The target was 5-formyltetrahydrofolate cyclo-ligase from Terasakiella, an enzyme of folate metabolism. The site lay where a helix and its following loop meet a strand near the C-terminus.

Target sequence: MLDLDDQKAQLRTKMLFKRKSISLSGQDVRLKETFFSTDLFTDYKKVAAYWPMAGELDVRALLHALSAEGRTCALPIVKKKHAPLVFLHWQTGDVLIKGAHGTQQPEPSVAELIPDLALVPLLGFDQKGGRLGFGGGYYDRTLEAYPQIKTIGVAFDEQEVDHIPMDVFDQKMDWILTPTRVIEIQEES

Starting nanobody sequence: QLQLVESGGGLVQAGGSLRLSCTASGFPLLMGWFRQGPGKEREFVASINRLGSITNYADSVKGRFTISRDNAKNTLYLQMNSLKSEDTAVYYCAATNTYYNLSVLSPSDFDYWGKGTRVTVSS

The two are predicted to dock like this:
């Protein structure tokens, strides 16, 4: 029987390969439409997202729409290895620079903030809110440090699996958002 | 698991009114009513989101039926007015924690179901 880390690594490899076959056409606009089709998120004033890397579900249409309607938006940076993420203010038109791990981020002088809602990238999810991340633990450490942040795991529909292997330190999502649906994750009963 | 229990069905004359209730053991994101007439498939009647801000109705019941919910009592209602013989069916309460954007709602969109309450509309 594989230990938990080996199970996650095997699943990451599988899910990265599966992601290569997912059609990207129009998914960004559909994701935006699905987000705004519900009243679940209207009261979150400070929203963090991610700037997509190659192959990730592109949240930029949604992010620009949030900025346009006047919400305070932010993007994450890795300020210190193995520490929680820091969120820097962003709005449409801001200049982005290359950051750690090849990501795009706001300039370092930009104001920091703590969001009330975060869009979280993933490789896989399940109906219980389990998230398979990329292995750095940055979002898990961040949510441990700031448990008040509510989270939306952002996913292609094809990234659903029956079960995500999780340890006690892994953080569950509050919602899952795909181009077609929003799944509200239930508290354990 | 979310439990759903319907009540309020019965026999009513055409043109009359009934109010169905559904008590839920939780607070689901989306609730709705479906109905199944004799020999027919289960069909959508109405849905309402948790806050009550978004409702949907089948064309056949628009203007006659009103869906509502009382979250303090965890209860879903269907007020049925101007009843017609074609409204005769078993009415099912349904719920899900998944919201499907732009979809026409079908039975497959709902994860939890009550056992149903019978409504008979006599002519």

All structures and effects on binding were computed by a predictive model, and none was measured. Residues are numbered sequentially along each chain, without an antibody numbering scheme.

Initially, the nanobody's third binding loop (CDR3) ran along the strand, with N97, Y99 and N101 forming backbone hydrogen bonds to target E184, V182 and T180. Its second loop (CDR2) met the acidic target residues D39 and E184. Each design was compared with the parent sequence, the best obtained up to that point.

## Design 1: R50W/N101R

R50W/N101R replaced a CDR2 arginine that formed a salt bridge with target E184 and a CDR3 asparagine that hydrogen-bonded to target T34 and T180. The design ranked worse and was dropped. No reliable complex emerged. Losing the charge pair or crowding the helix with a long arginine could have been responsible, but the effects were not separated.

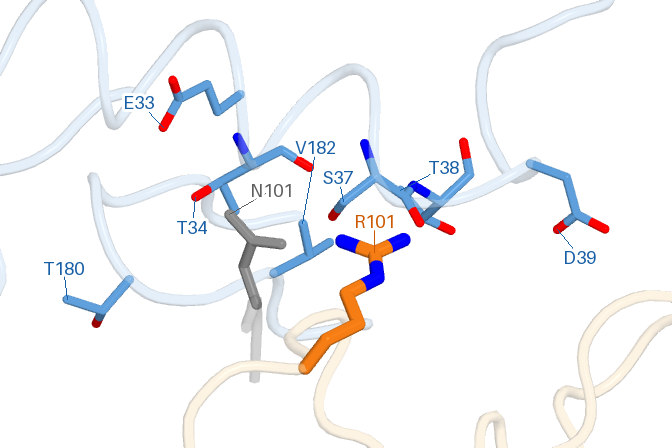
N101R is laid onto the parent's pose near target T34, S37 and T180, with the old side chain gray, the new one orange and target residues blue. Each close-up shows one of several predicted models, with close polar atoms joined by dashes; some don't hold up in repeat predictions, and the text doesn't count them.

## Design 2: N97H

Binder N97, which paired with the backbone of target E184 and both touched and hydrogen-bonded to Q186, became histidine. The result was a better predicted binder, and N97H was carried forward. H97 made the same contacts, so the gain had no obvious source, although its flat polar ring may have fitted Q186 more closely.

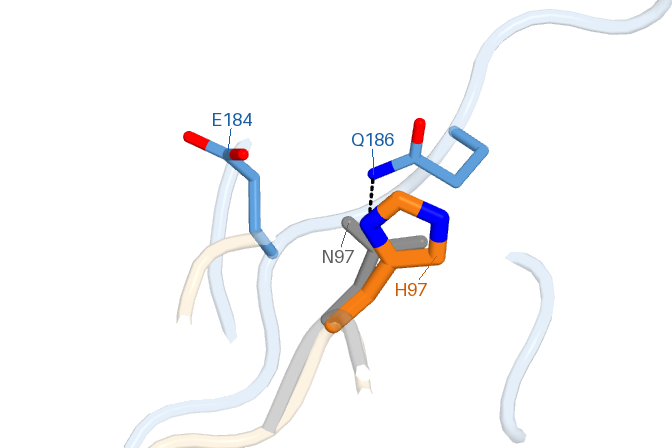
N97H is shown beside target E184 and Q186.

## Design 3: H97S

H97S exchanged the histidine contacting target E184 and Q186 for a small serine. Predicted binding was far weaker, and histidine stayed. The model could not place the nanobody with confidence. Serine was possibly too short to rest against Q186 and steady this end of the strand pairing.

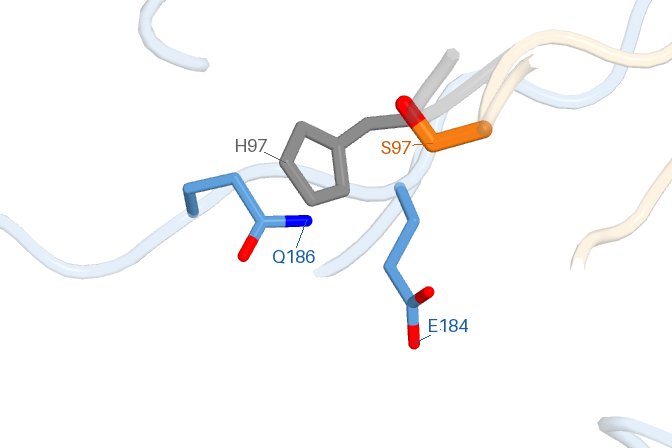
H97S is shown with target E184 and Q186.

## Design 4: Y99F

Y99F removed the hydroxyl from a CDR3 tyrosine that lay against target S37 and paired with the V182 backbone. The design ranked about level with the parent sequence and was not adopted. F99 kept both contacts and also touched target T38, suggesting that the hydroxyl contributed little.

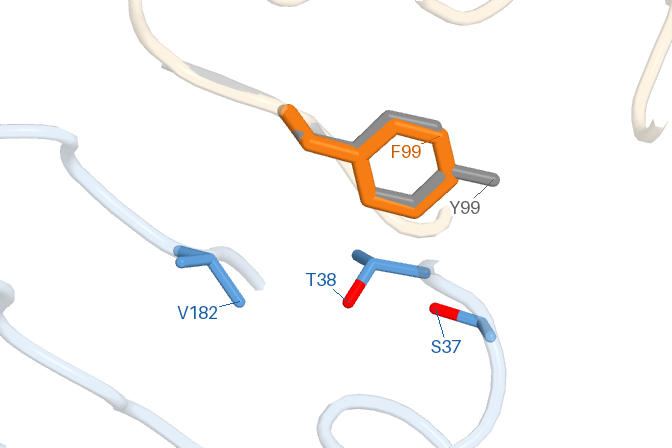
Y99F is shown among target S37, T38 and V182.

## Design 5: S53R

In CDR2, S53R replaced a serine that hydrogen-bonded to target D39. Predicted binding was essentially unchanged, so serine was retained. R53 only grazed target D39 and T42, while binder N49 gained a hydrogen bond to D39 and binder I54 met target T38. These contacts may have offset the lost bond, but the added positive charge formed no salt bridge.

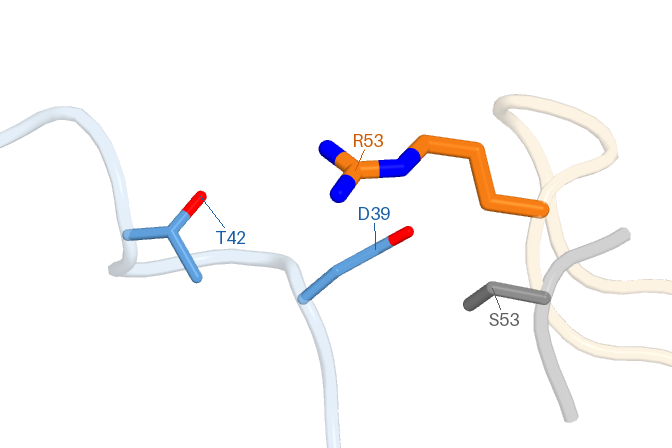
S53R is shown near target D39 and T42.

## Design 6: R50Y

R50Y put tyrosine in place of the arginine that bridged to target E184. This design came out far behind in the prediction and was discarded. It had no dependable binding arrangement, probably because a neutral ring could not reproduce arginine's attraction to the carboxylate.

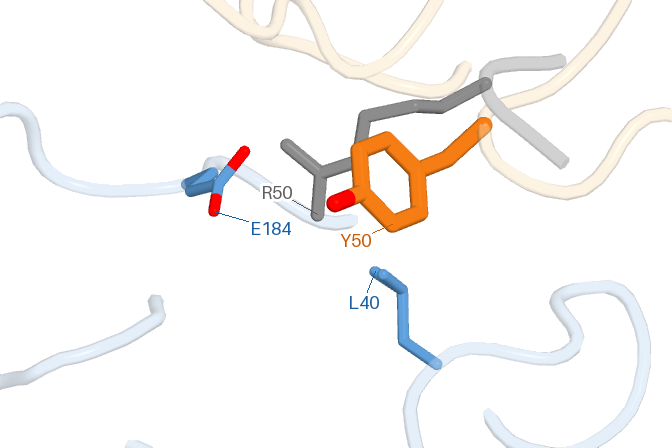
R50Y is shown with target L40 and E184.

## Design 7: L51P/L102E

L51P/L102E changed two leucines, one in CDR2 resting on target D39 and one in CDR3 without a persistent target contact. The pair ranked better, and both entered the parent sequence. P51 still lay against D39, and E102 found no steady partner. Proline may have stiffened CDR2 beside R50, although neither replacement could be credited alone.

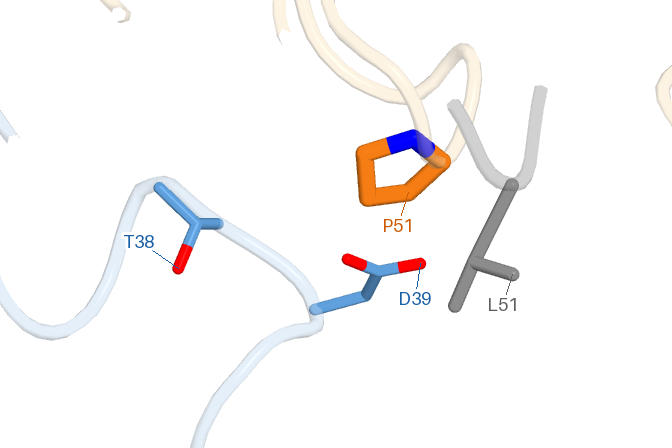
L51P is shown beside target T38 and D39.

## Design 8: H97T

H97T introduced threonine where histidine held the backbone of target E184 and lay against Q186. The design was a poorer predicted binder and was not kept. T97 preserved a hydrogen bond to Q186 but lost the packing and the backbone bond, and binder R50 lost its salt bridge to E184. The short, branched side chain may have shifted the strand pairing enough to disturb both loops.

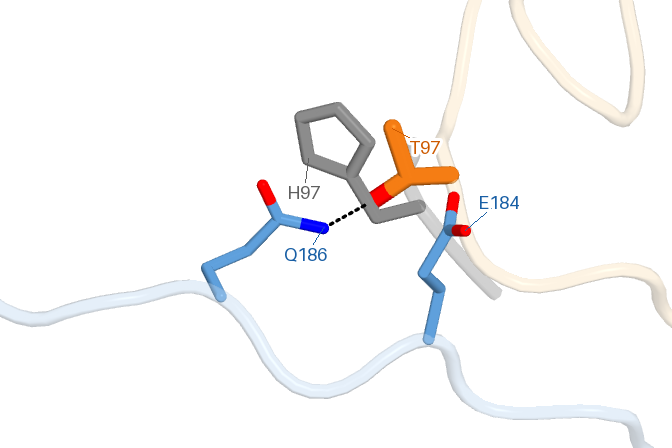
H97T is shown near target E184 and Q186.

## Design 9: H97S

H97S again removed the histidine at target E184 and Q186, now in a parent sequence carrying L51P/L102E. It ranked far worse and was rejected. The complex was again uncertain, suggesting that the intervening replacements had not relieved the need for a larger side chain here.

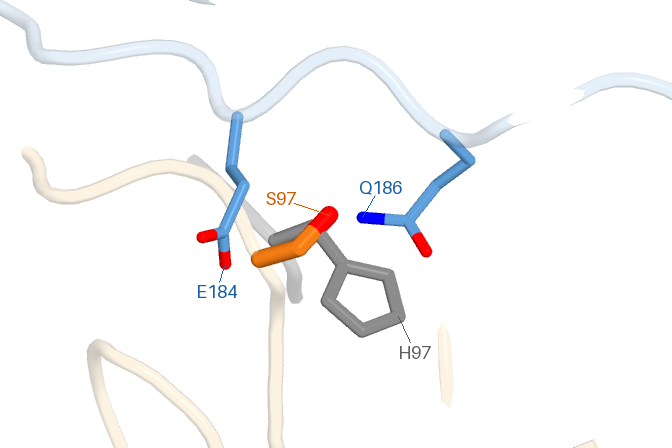
H97S is shown beside target E184 and Q186.

## Design 10: T98V/N101D

T98V/N101D altered binder T98, which touched target R181 and I183, and binder N101, which hydrogen-bonded to target T34 and T180. By the model, the design was far less likely to bind, and it was dropped. No trustworthy contacts could be assigned. Both replacements roughly preserved shape, so the lost hydroxyl or the new negative charge near target E33 may have been the cause.

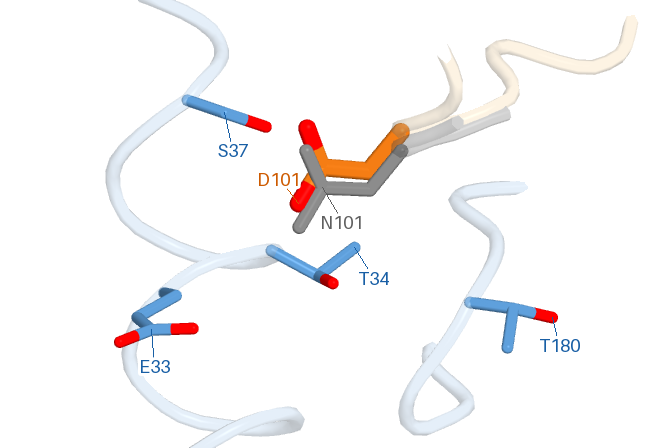
N101D is shown with target E33, T34, S37 and T180.

## Design 11: R50E/H97Q

R50E/H97Q changed two partners of target E184, one providing the salt bridge and the other a backbone bond. Predicted binding was much weaker, and the parent sequence stood. The nanobody's position was unresolved. Repulsion between binder E50 and target E184 was a plausible reason, and the effect of glutamine alone remained unknown.

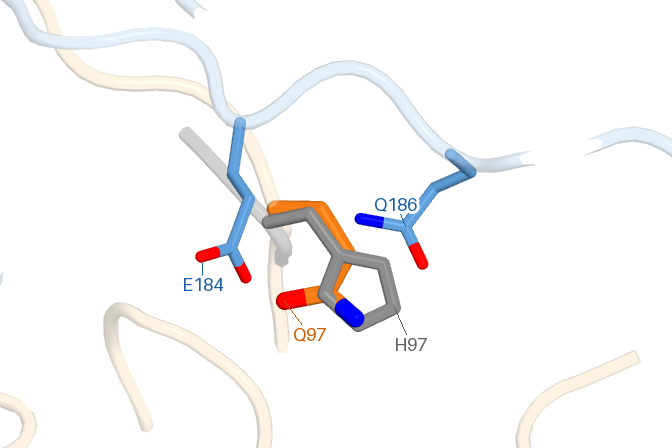
H97Q is laid onto the parent's pose beside target E184 and Q186.

## Design 12: S103K

S103K placed lysine at a CDR3 position that had no lasting contact with the target. The design came out far ahead in the prediction and became the parent sequence.

K103 had no steady partner either, but contacts shifted elsewhere. Binder L29 moved from target L40 to W175, binder P51 gained target T38, and binder T98 lost target I183. Binder E102 also came close to the like-charged target E33. Lysine may have tempered that repulsion or altered the loop's shape, although no direct contact explained the gain.

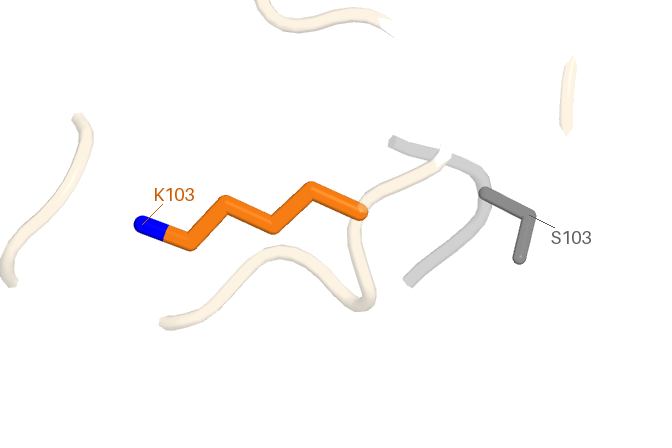
S103K is shown with the old binder laid onto the new pose and no target residue close enough to draw.

## Design 13: P51V

P51V substituted valine for the CDR2 proline lying against target T38 and D39. It gave a far poorer predicted binder, so proline remained. V51 touched only D39. Binder L29 left target W175 and V182 for L40, and binder N49 lost a hydrogen bond to the target S37 backbone. Regained bonds from binder S53 to D39 and binder Y99 to S37 did not compensate. Proline's constrained backbone probably supported the seating of several residues at once.

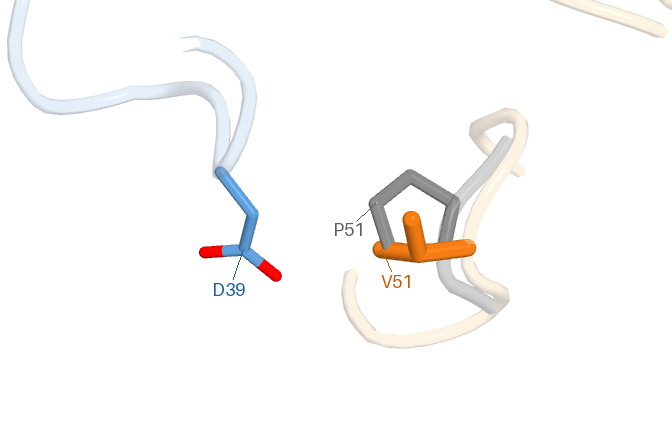
P51V is shown beside target D39, with the old binder laid onto the new pose.

## Design 14: R50Y

R50Y was repeated in a parent sequence whose arginine now formed salt bridges with both target D39 and E184. The design ranked far worse and was set aside. Y50 merely brushed target L40. Binder L29 slipped from target W175 to L40, and binder N49 and P51 lost target S37 and T38, respectively, while the same S53 and Y99 bonds returned as with P51V. The arginine's charge pairs appeared to help anchor the wider interface.

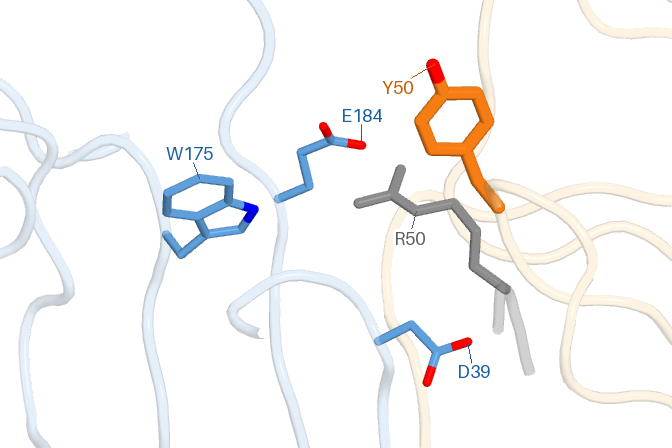
R50Y is shown among target D39, W175 and E184.

## Design 15: R50Y/N101T

R50Y/N101T replaced the arginine bridging target D39 and E184 together with the asparagine bonded to target T34 and T180. By the model, binding was far less likely, and neither replacement was kept. No credible complex was obtained. Because R50Y alone had caused a large loss, the result said little about threonine at position 101.

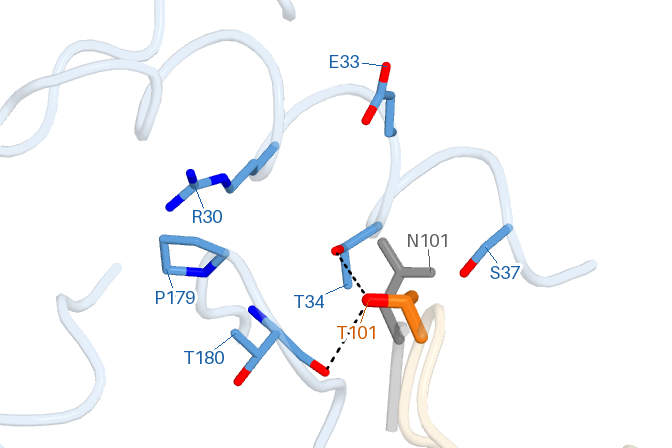
N101T is shown near target E33, T34, S37 and T180.

## Final design and interface preferences

The best design was design 12, which carried L51P/N97H/L102E/S103K. It ranked far better than the starting nanobody, and its interface was predicted with confidence.

Final sequence: QLQLVESGGGLVQAGGSLRLSCTASGFPLLMGWFRQGPGKEREFVASINRPGSITNYADSVKGRFTISRDNAKNTLYLQMNSLKSEDTAVYYCAATHTYYNEKVLSPSDFDYWGKGTRVTVSS

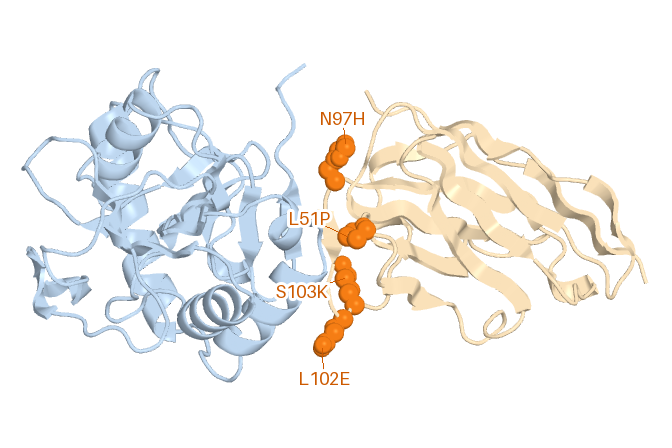
The final complex is shown with the target pale blue, the binder pale orange and the side chains that differ from the start as orange spheres.

The predictions favored a CDR3 paired with the target strand through binder positions 97, 99 and 101. Histidine was the best residue tried at 97, facing target Q186, and either tyrosine or phenylalanine served at 99. Binder N101 hydrogen-bonded to target T34, while binder T98 and Y100 lay against target R181, though none of these three was varied alone.

In CDR2, the model preferred a positive arginine at 50, between target D39 and E184, and a rigid proline at 51. Lysine at binder position 103 helped without a steady contact, and its arrival coincided with hydrophobic binder L29 settling against target W175. The predictions argued against aromatic or acidic residues at 50, valine at 51, and serine or threonine at 97.